The target is an acetyltransferase from Bacteroidota, or possibly one domain of it.

Target sequence: MNPKVKWPVHFTSKVLAPENIKKGILCDPGDNFNNYIQANNGIIFGSNIELGPGVSIISSNHKNDNLRKHTKGKSITIGNNVWIGANSTVLPEVSIGNNVIIGANSLVNKDIPSNSVAVGNPCKVIKQKEPYTEDLSAIIFNKKLPKKFYDF

The starting design is a helical minibinder of 89 residues: DEIEEQALKQADKMIDYVEFIYEIVKKNNKDKPLEALKEMLKILKEAIEKFKKSKTKSAFNDLDEKYRKVRRMLLKVKLGEDIDEYFDF

Predicted starting complex, target first:
Amino acid sequence: MNPKVKWPVHFTSKVLAPENIKKGILCDPGDNFNNYIQANNGIIFGSNIELGPGVSIISSNHKNDNLRKHTKGKSITIGNNVWIGANSTVLPEVSIGNNVIIGANSLVNKDIPSNSVAVGNPCKVIKQKEPYTEDLSAIIFNKKLPKKFYDF
Amino acid sequence: DEIEEQALKQADKMIDYVEFIYEIVKKNNKDKPLEALKEMLKILKEAIEKFKKSKTKSAFNDLDEKYRKVRRMLLKVKLGEDIDEYFDF
């Protein structure tokens, strides 16, 4: 495990460059089985995030002219109330909005707008979600959590 | 050791979270999720107890499996829909 990670991480998962991760509450990247979270160019998460098993979030690629270096670019951003299904990959510079479900085995190589269900390789929006739903996750998100959920 | 410590922390954090959700659900009179939330607490507490008593690899693997099971159960409660067709849990 990486001792620099301030939240519990599943022992099969890797979190690289955790100092470049910003996140809200109810968001512990790498807490599922076999996650690969590479934050070299930064990853910004909102609150209430679920990463399925096997999910990879890759903020940079290797440079073509020097495979020991990574490309520079924008941080990946992921909004609030986002669920990314098993074995999906989020590629560099992608922005995922709020209230989004990404289906399993998806390759997210483009921005995904808020209030969407998106699936596939390449990932495409297949339907819209109601904004600010009254489901349990929206209720939880709108309430202030006890302090113990902000410390790791 | 360190791996086991992290697994217990994850399970304890999940218990605290499920208890918090239980209180919200109870106050909003949503009966269907309450039974699932009670089952989640039972599953995790029993797996933690078993692992703490024996400290065997088998009990650790059971704790890890139960944590992943509860994680899937909780996600279904949070989203309020059957999402299996979109996801391989």

The site on the target spans a loop from Pro8 to Phe11, a loop carrying the acidic Asp28 and Asp31, strands bearing Glu50 and Trp83, and a C-terminal stretch that includes Phe149. All structures and binding effects described here are computed predictions, and none has been measured.

Each round is compared with the reference, the best design so far. Swapped residues belong to the binder, and the partners they touch belong to the target.

## Round 1: positions 17, 30 and 81

The swaps are tyrosine 17 to phenylalanine, lysine 30 to isoleucine and glutamate 81 to isoleucine. Tyr17 rests against Leu26 and Phe149, Lys30 has no consistent partner, and Glu81 grazes Ile101.

Together they are predicted to diminish binding sharply. The variant cannot be placed reliably on the target. All three swaps remove polar groups, but their effects cannot be separated.

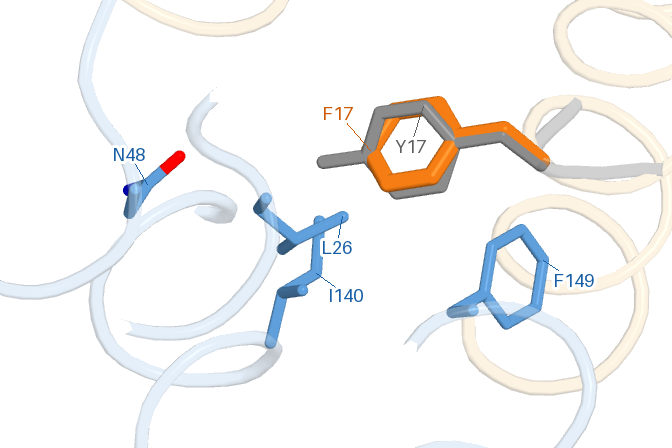
Tyrosine 17 (old side chain, gray) to phenylalanine (new, orange), overlaid on the reference pose near target Leu26, Asn48, Ile140 and Phe149 (blue). The close-ups each come from a single predicted structure, whose polar contacts are dashed; the description keeps to bonds found in a majority of the models.

## Round 2: position 89

Phenylalanine 89 to tryptophan enlarges the binder's last residue, which lies against Trp83.

Predicted binding is about the same, so the reference stays. Trp89 also touches Trp83, and the larger ring finds no additional partner.

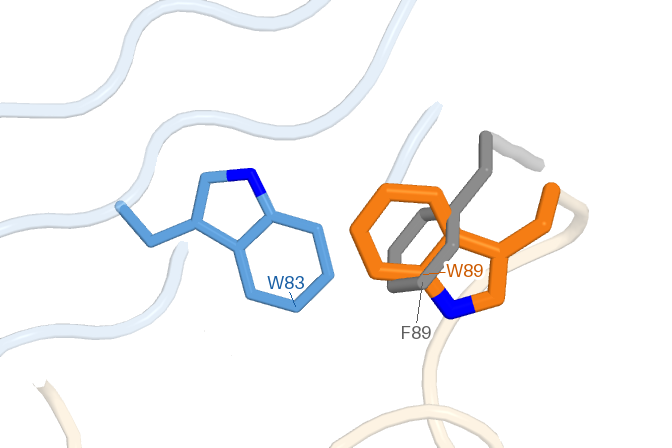
Phenylalanine 89 to tryptophan, beside target Trp83.

## Round 3: positions 20, 30 and 78

This round combines phenylalanine 20 to valine, lysine 30 to phenylalanine and lysine 78 to asparagine. Phe20 nestles against Leu145, Pro146 and Phe149, Lys30 lacks a regular contact, and Lys78 hydrogen-bonds to Asn48.

The variant is expected to be a weaker binder, and its position on the target is uncertain. Shortening the side chains at 20 and 78 may leave both out of reach of their partners, though no swap is tested alone.

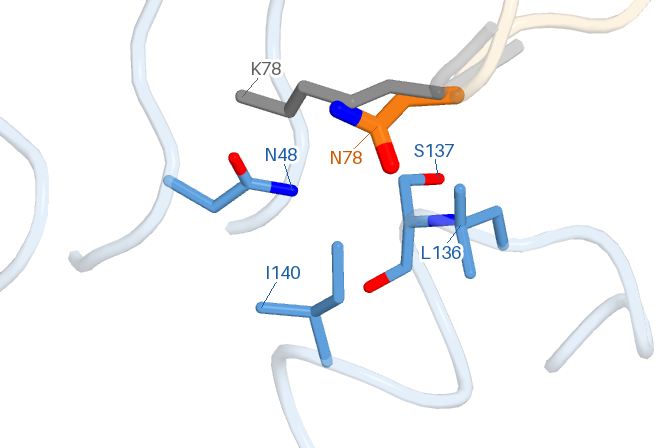
Lysine 78 to asparagine, overlaid on the reference pose near target Asn48, Leu136, Ser137 and Ile140.

## Round 4: position 79

Leucine 79 to asparagine puts an amide in the binder's third helix, where the leucine leans on Trp83.

The swap is predicted to be highly damaging. No dependable arrangement of the complex emerges. A small polar group is probably a poor cover for the broad face of a tryptophan.

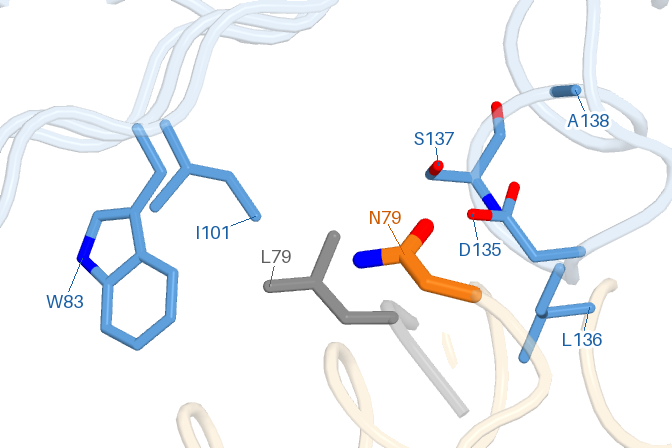
Leucine 79 to asparagine, overlaid on the reference pose near target Trp83, Ile101 and Leu136.

## Round 5: position 3

Isoleucine 3 to methionine alters the start of the first helix, which touches Phe11.

This is predicted to be tolerated without benefit, and the reference stands. Met3 keeps the Phe11 contact, suggesting that either hydrophobic shape serves here.

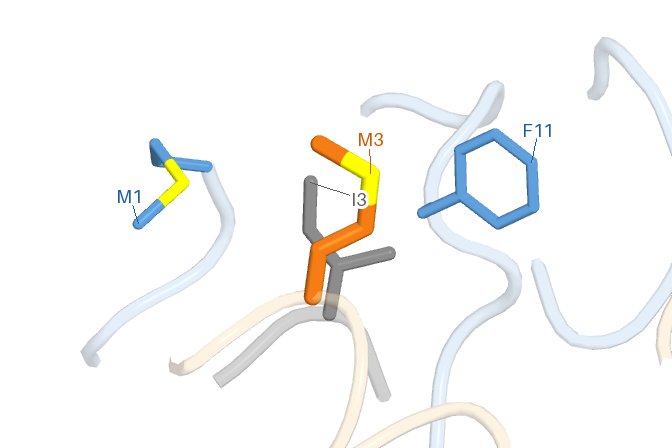
Isoleucine 3 to methionine, with target Met1 and Phe11.

## Round 6: position 79

Leucine 79 to phenylalanine places an aromatic ring where the leucine meets Trp83.

The swap is predicted to boost binding greatly, and this design becomes the reference. Phe79 retains Trp83 and also reaches Glu50, Asn81 and Val82. The wide, flat ring likely covers surface on these strands that leucine leaves open.

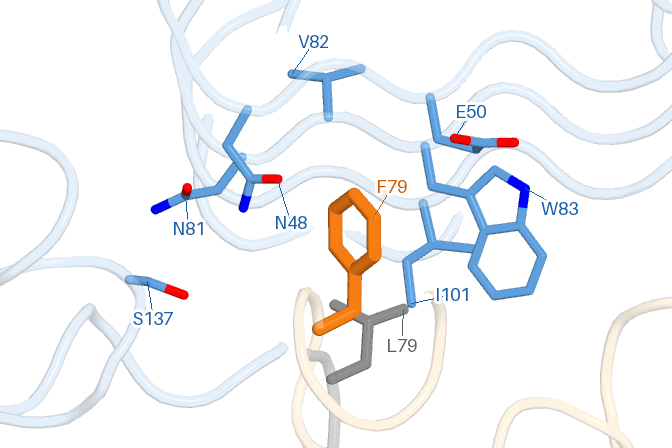
Leucine 79 to phenylalanine, among target Glu50, Asn81, Val82 and Trp83.

## Round 7: position 79

Phenylalanine 79 to valine substitutes a short, branched side chain for the ring lying on Glu50, Asn81, Val82 and Trp83.

A much weaker binder is expected, with no trustworthy placement on the target. Hydrophobicity alone seems insufficient: valine probably lacks the reach, and it is also less suited to a helix.

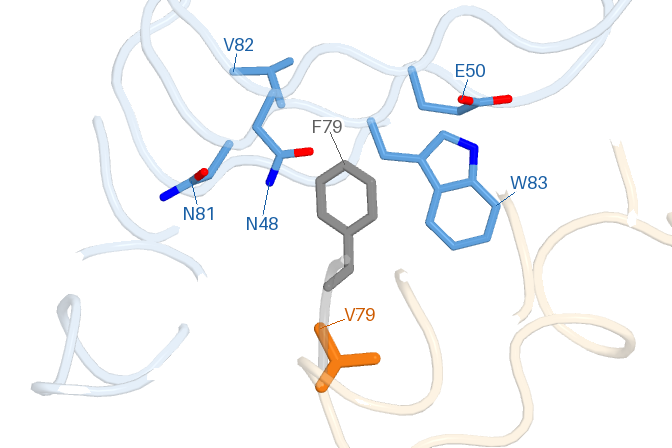
Phenylalanine 79 to valine, overlaid on the reference pose near target Glu50, Asn81, Val82 and Trp83.

## Round 8: position 64

Aspartate 64 to threonine changes a third-helix residue that hydrogen-bonds to His10.

This swap is predicted to diminish binding severely, and the complex is left ill-defined. Threonine can form hydrogen bonds too, but its hydroxyl sits closer to the backbone and may not reach the histidine.

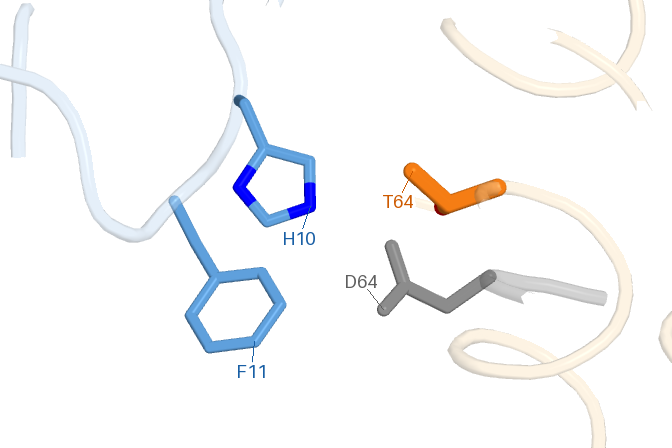
Aspartate 64 to threonine, overlaid on the reference pose near target His10 and Phe11.

## Round 9: position 10

Next comes glutamine 10 to valine. In the first helix, Gln10 lies along Pro8, Val9 and His10 and hydrogen-bonds to the backbone of Asp31.

The swap is predicted to be advantageous and is carried forward. Val10 gives up the hydrogen bond but touches all four residues. The binder's Gln6 now rests on Phe11, and its Tyr67 on His10 and Phe33. A compact nonpolar side chain may let the helices settle more snugly against these loops.

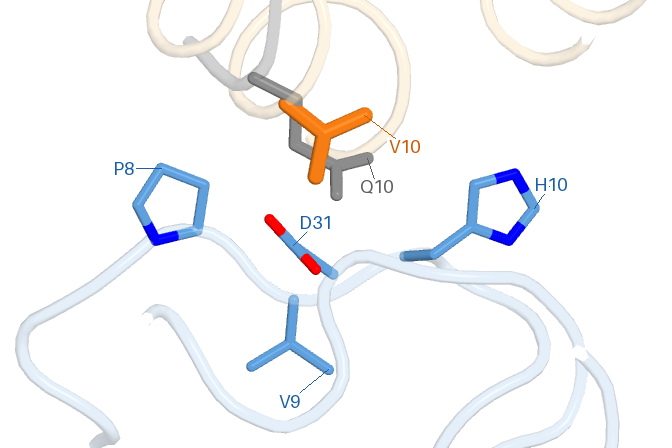
Glutamine 10 to valine, with target Pro8, Val9, His10 and Asp31.

## Round 10: position 88

Aspartate 88 to asparagine removes a charge from the binder's tail, which only brushes Ala86 and Ala104.

Binding is predicted to be essentially unchanged, and the swap is not kept. Asn88 has no lasting partner, consistent with a peripheral position.

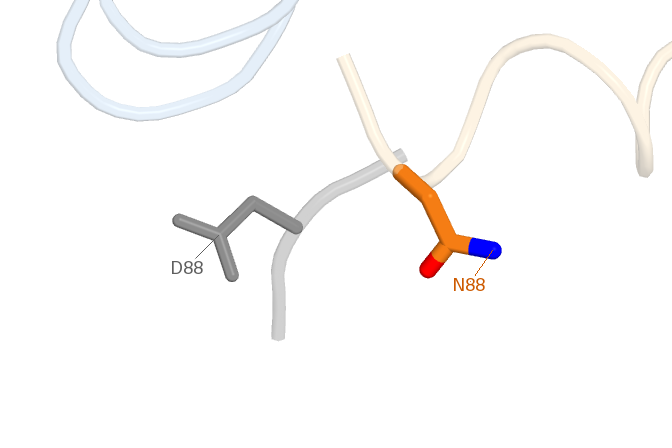
Aspartate 88 to asparagine, with the old binder overlaid on the new pose and no target residue near enough to draw.

## Round 11: positions 64, 78 and 82

The swaps are aspartate 64 to asparagine, lysine 78 to arginine and aspartate 82 to glutamate. In the current reference, Asp64 hydrogen-bonds to His10 and touches Phe33, Lys78 forms a salt bridge with Glu50, and Asp82 has no stable partner.

The variant is expected to be a stronger binder and takes over as the reference. Asn64 preserves both contacts. Arg78 keeps the salt bridge and adds hydrogen bonds to Asn48 and the backbones of Leu26 and Ile49, while the longer Glu82 pairs with Lys129. The binder's Tyr17 also gains hydrogen bonds to the backbones of Cys27 and Asp28, though it leaves Phe149. Arginine's multiple donors plausibly help, but the credit belongs to the set.

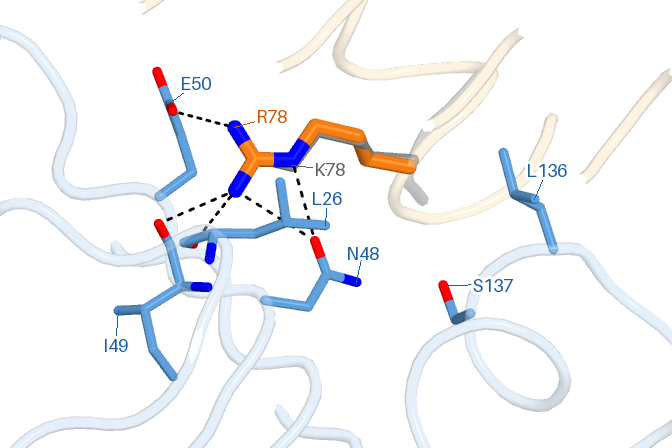
Lysine 78 to arginine, with target Leu26, Asn48, Ile49 and Glu50.

## Round 12: position 68

Arginine 68 to methionine neutralizes a side chain that rests on Phe33.

The swap is predicted to be tolerated, with no real gain, so Arg68 stays. Met68 makes the same contact, which suggests that it relies on the side chain's length more than its charge.

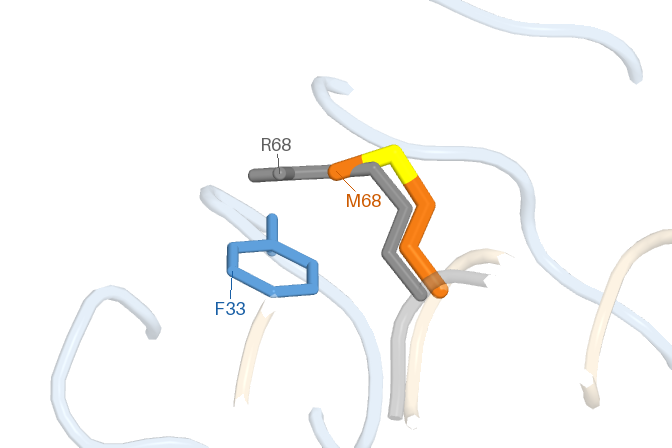
Arginine 68 to methionine, beside target Phe33.

## Round 13: positions 2, 7 and 64

Here glutamate 2 to aspartate joins alanine 7 to arginine and asparagine 64 to glutamine. Glu2 skims Met1, Ala7 sits against Phe11, and Asn64 hydrogen-bonds to His10 while touching Phe33.

The combination is predicted to be very damaging. Asp2 and Arg7 hold no partner, and Gln64 bonds to the backbone of Val9 instead. The binder's Ile3 and Gln6 lose Phe11, and its Lys9 loses Pro8. Extra bulk at 7, extra length at 64, or both may dislodge this end of the binder.

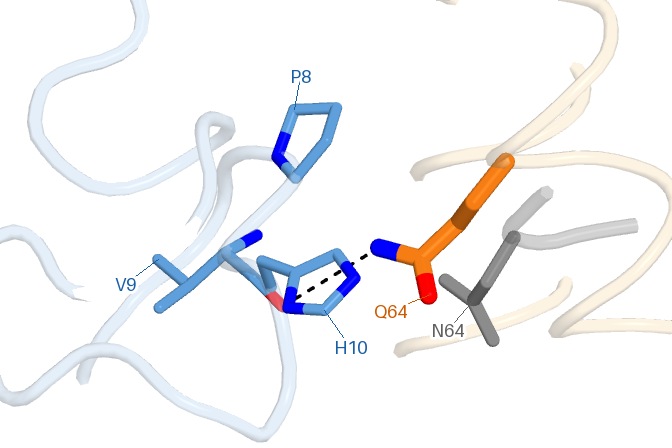
Asparagine 64 to glutamine, with the old binder overlaid on the new pose near target Pro8, Val9 and His10.

## Round 14: position 13

Lysine 13 to serine shortens a residue that touches Pro8 and forms a salt bridge with Asp28.

Little changes in predicted binding, and the reference is retained. Ser13 keeps Pro8 but loses the salt bridge, which apparently contributes little.

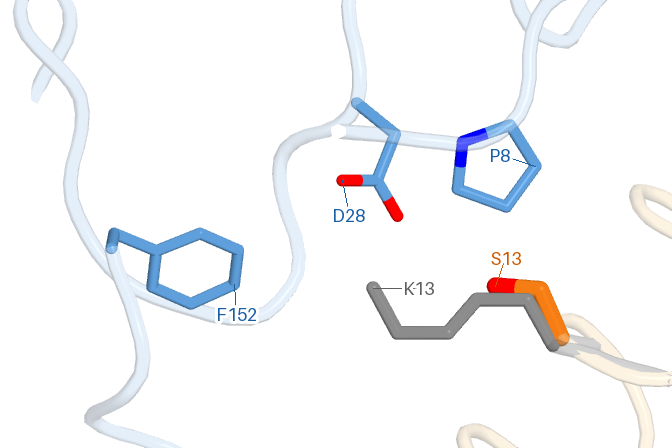
Lysine 13 to serine, with target Pro8, Asp28 and Phe152.

## Round 15: positions 71, 79 and 82

The swaps are arginine 71 to asparagine, phenylalanine 79 to tyrosine and glutamate 82 to tyrosine. Arg71 touches Asn32 and forms salt bridges with Asp31 and Glu50. Phe79 covers Asn48, Glu50, Asn81, Val82 and Trp83, and Glu82 pairs with Lys129.

This variant is expected to be a far weaker binder. Asn71 keeps only a hydrogen bond to Glu50, and Tyr82 has no firm contact. Tyr79 retains the ring's contacts and adds hydrogen bonds to the backbones of Asn48, Glu50 and Val82. The lost salt bridges may outweigh those gains, although the tyrosine at 79 could also carry a cost.

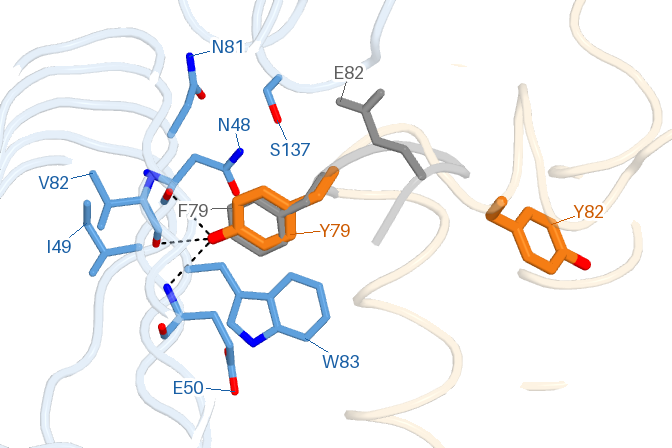
Phenylalanine 79 to tyrosine and glutamate 82 to tyrosine, with target Asn48, Glu50, Val82 and Trp83.

## What the target wants

The best design comes from round 11 and carries Val10, Asn64, Arg78, Phe79 and Glu82. It is expected to be a much stronger binder than the start, with a confidently modelled interface.

Final sequence: DEIEEQALKVADKMIDYVEFIYEIVKKNNKDKPLEALKEMLKILKEAIEKFKKSKTKSAFNDLNEKYRKVRRMLLKVRFGEEIDEYFDF

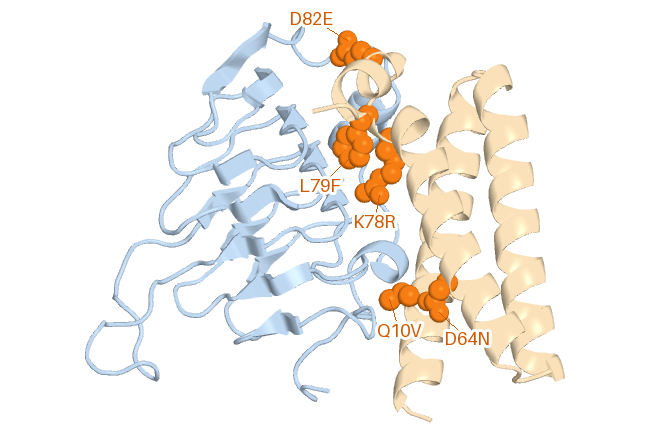
The final complex, with the target pale blue, the binder pale orange and side chains that differ from the start as orange spheres.

The predictions most clearly favor phenylalanine at binder position 79, beside the target's Trp83, and compact valine at 10, against the Pro8 to His10 loop. At 64 they favor aspartate or asparagine, sized to hydrogen-bond with His10.

On evidence from combined swaps only, they favor arginines at 71 and 78 facing the target's acidic and polar groups around Glu50, glutamate at 82 opposite Lys129, a small residue at 7 against Phe11, and Tyr17 and Phe20 near Leu26. Binder positions 3, 13, 68, 88 and 89 accept the alternatives tried.

The predictions argue against asparagine or valine at 79 and threonine at 64 and, less certainly, against crowding the target's Phe11 or giving up the salt bridges at 71 and 82.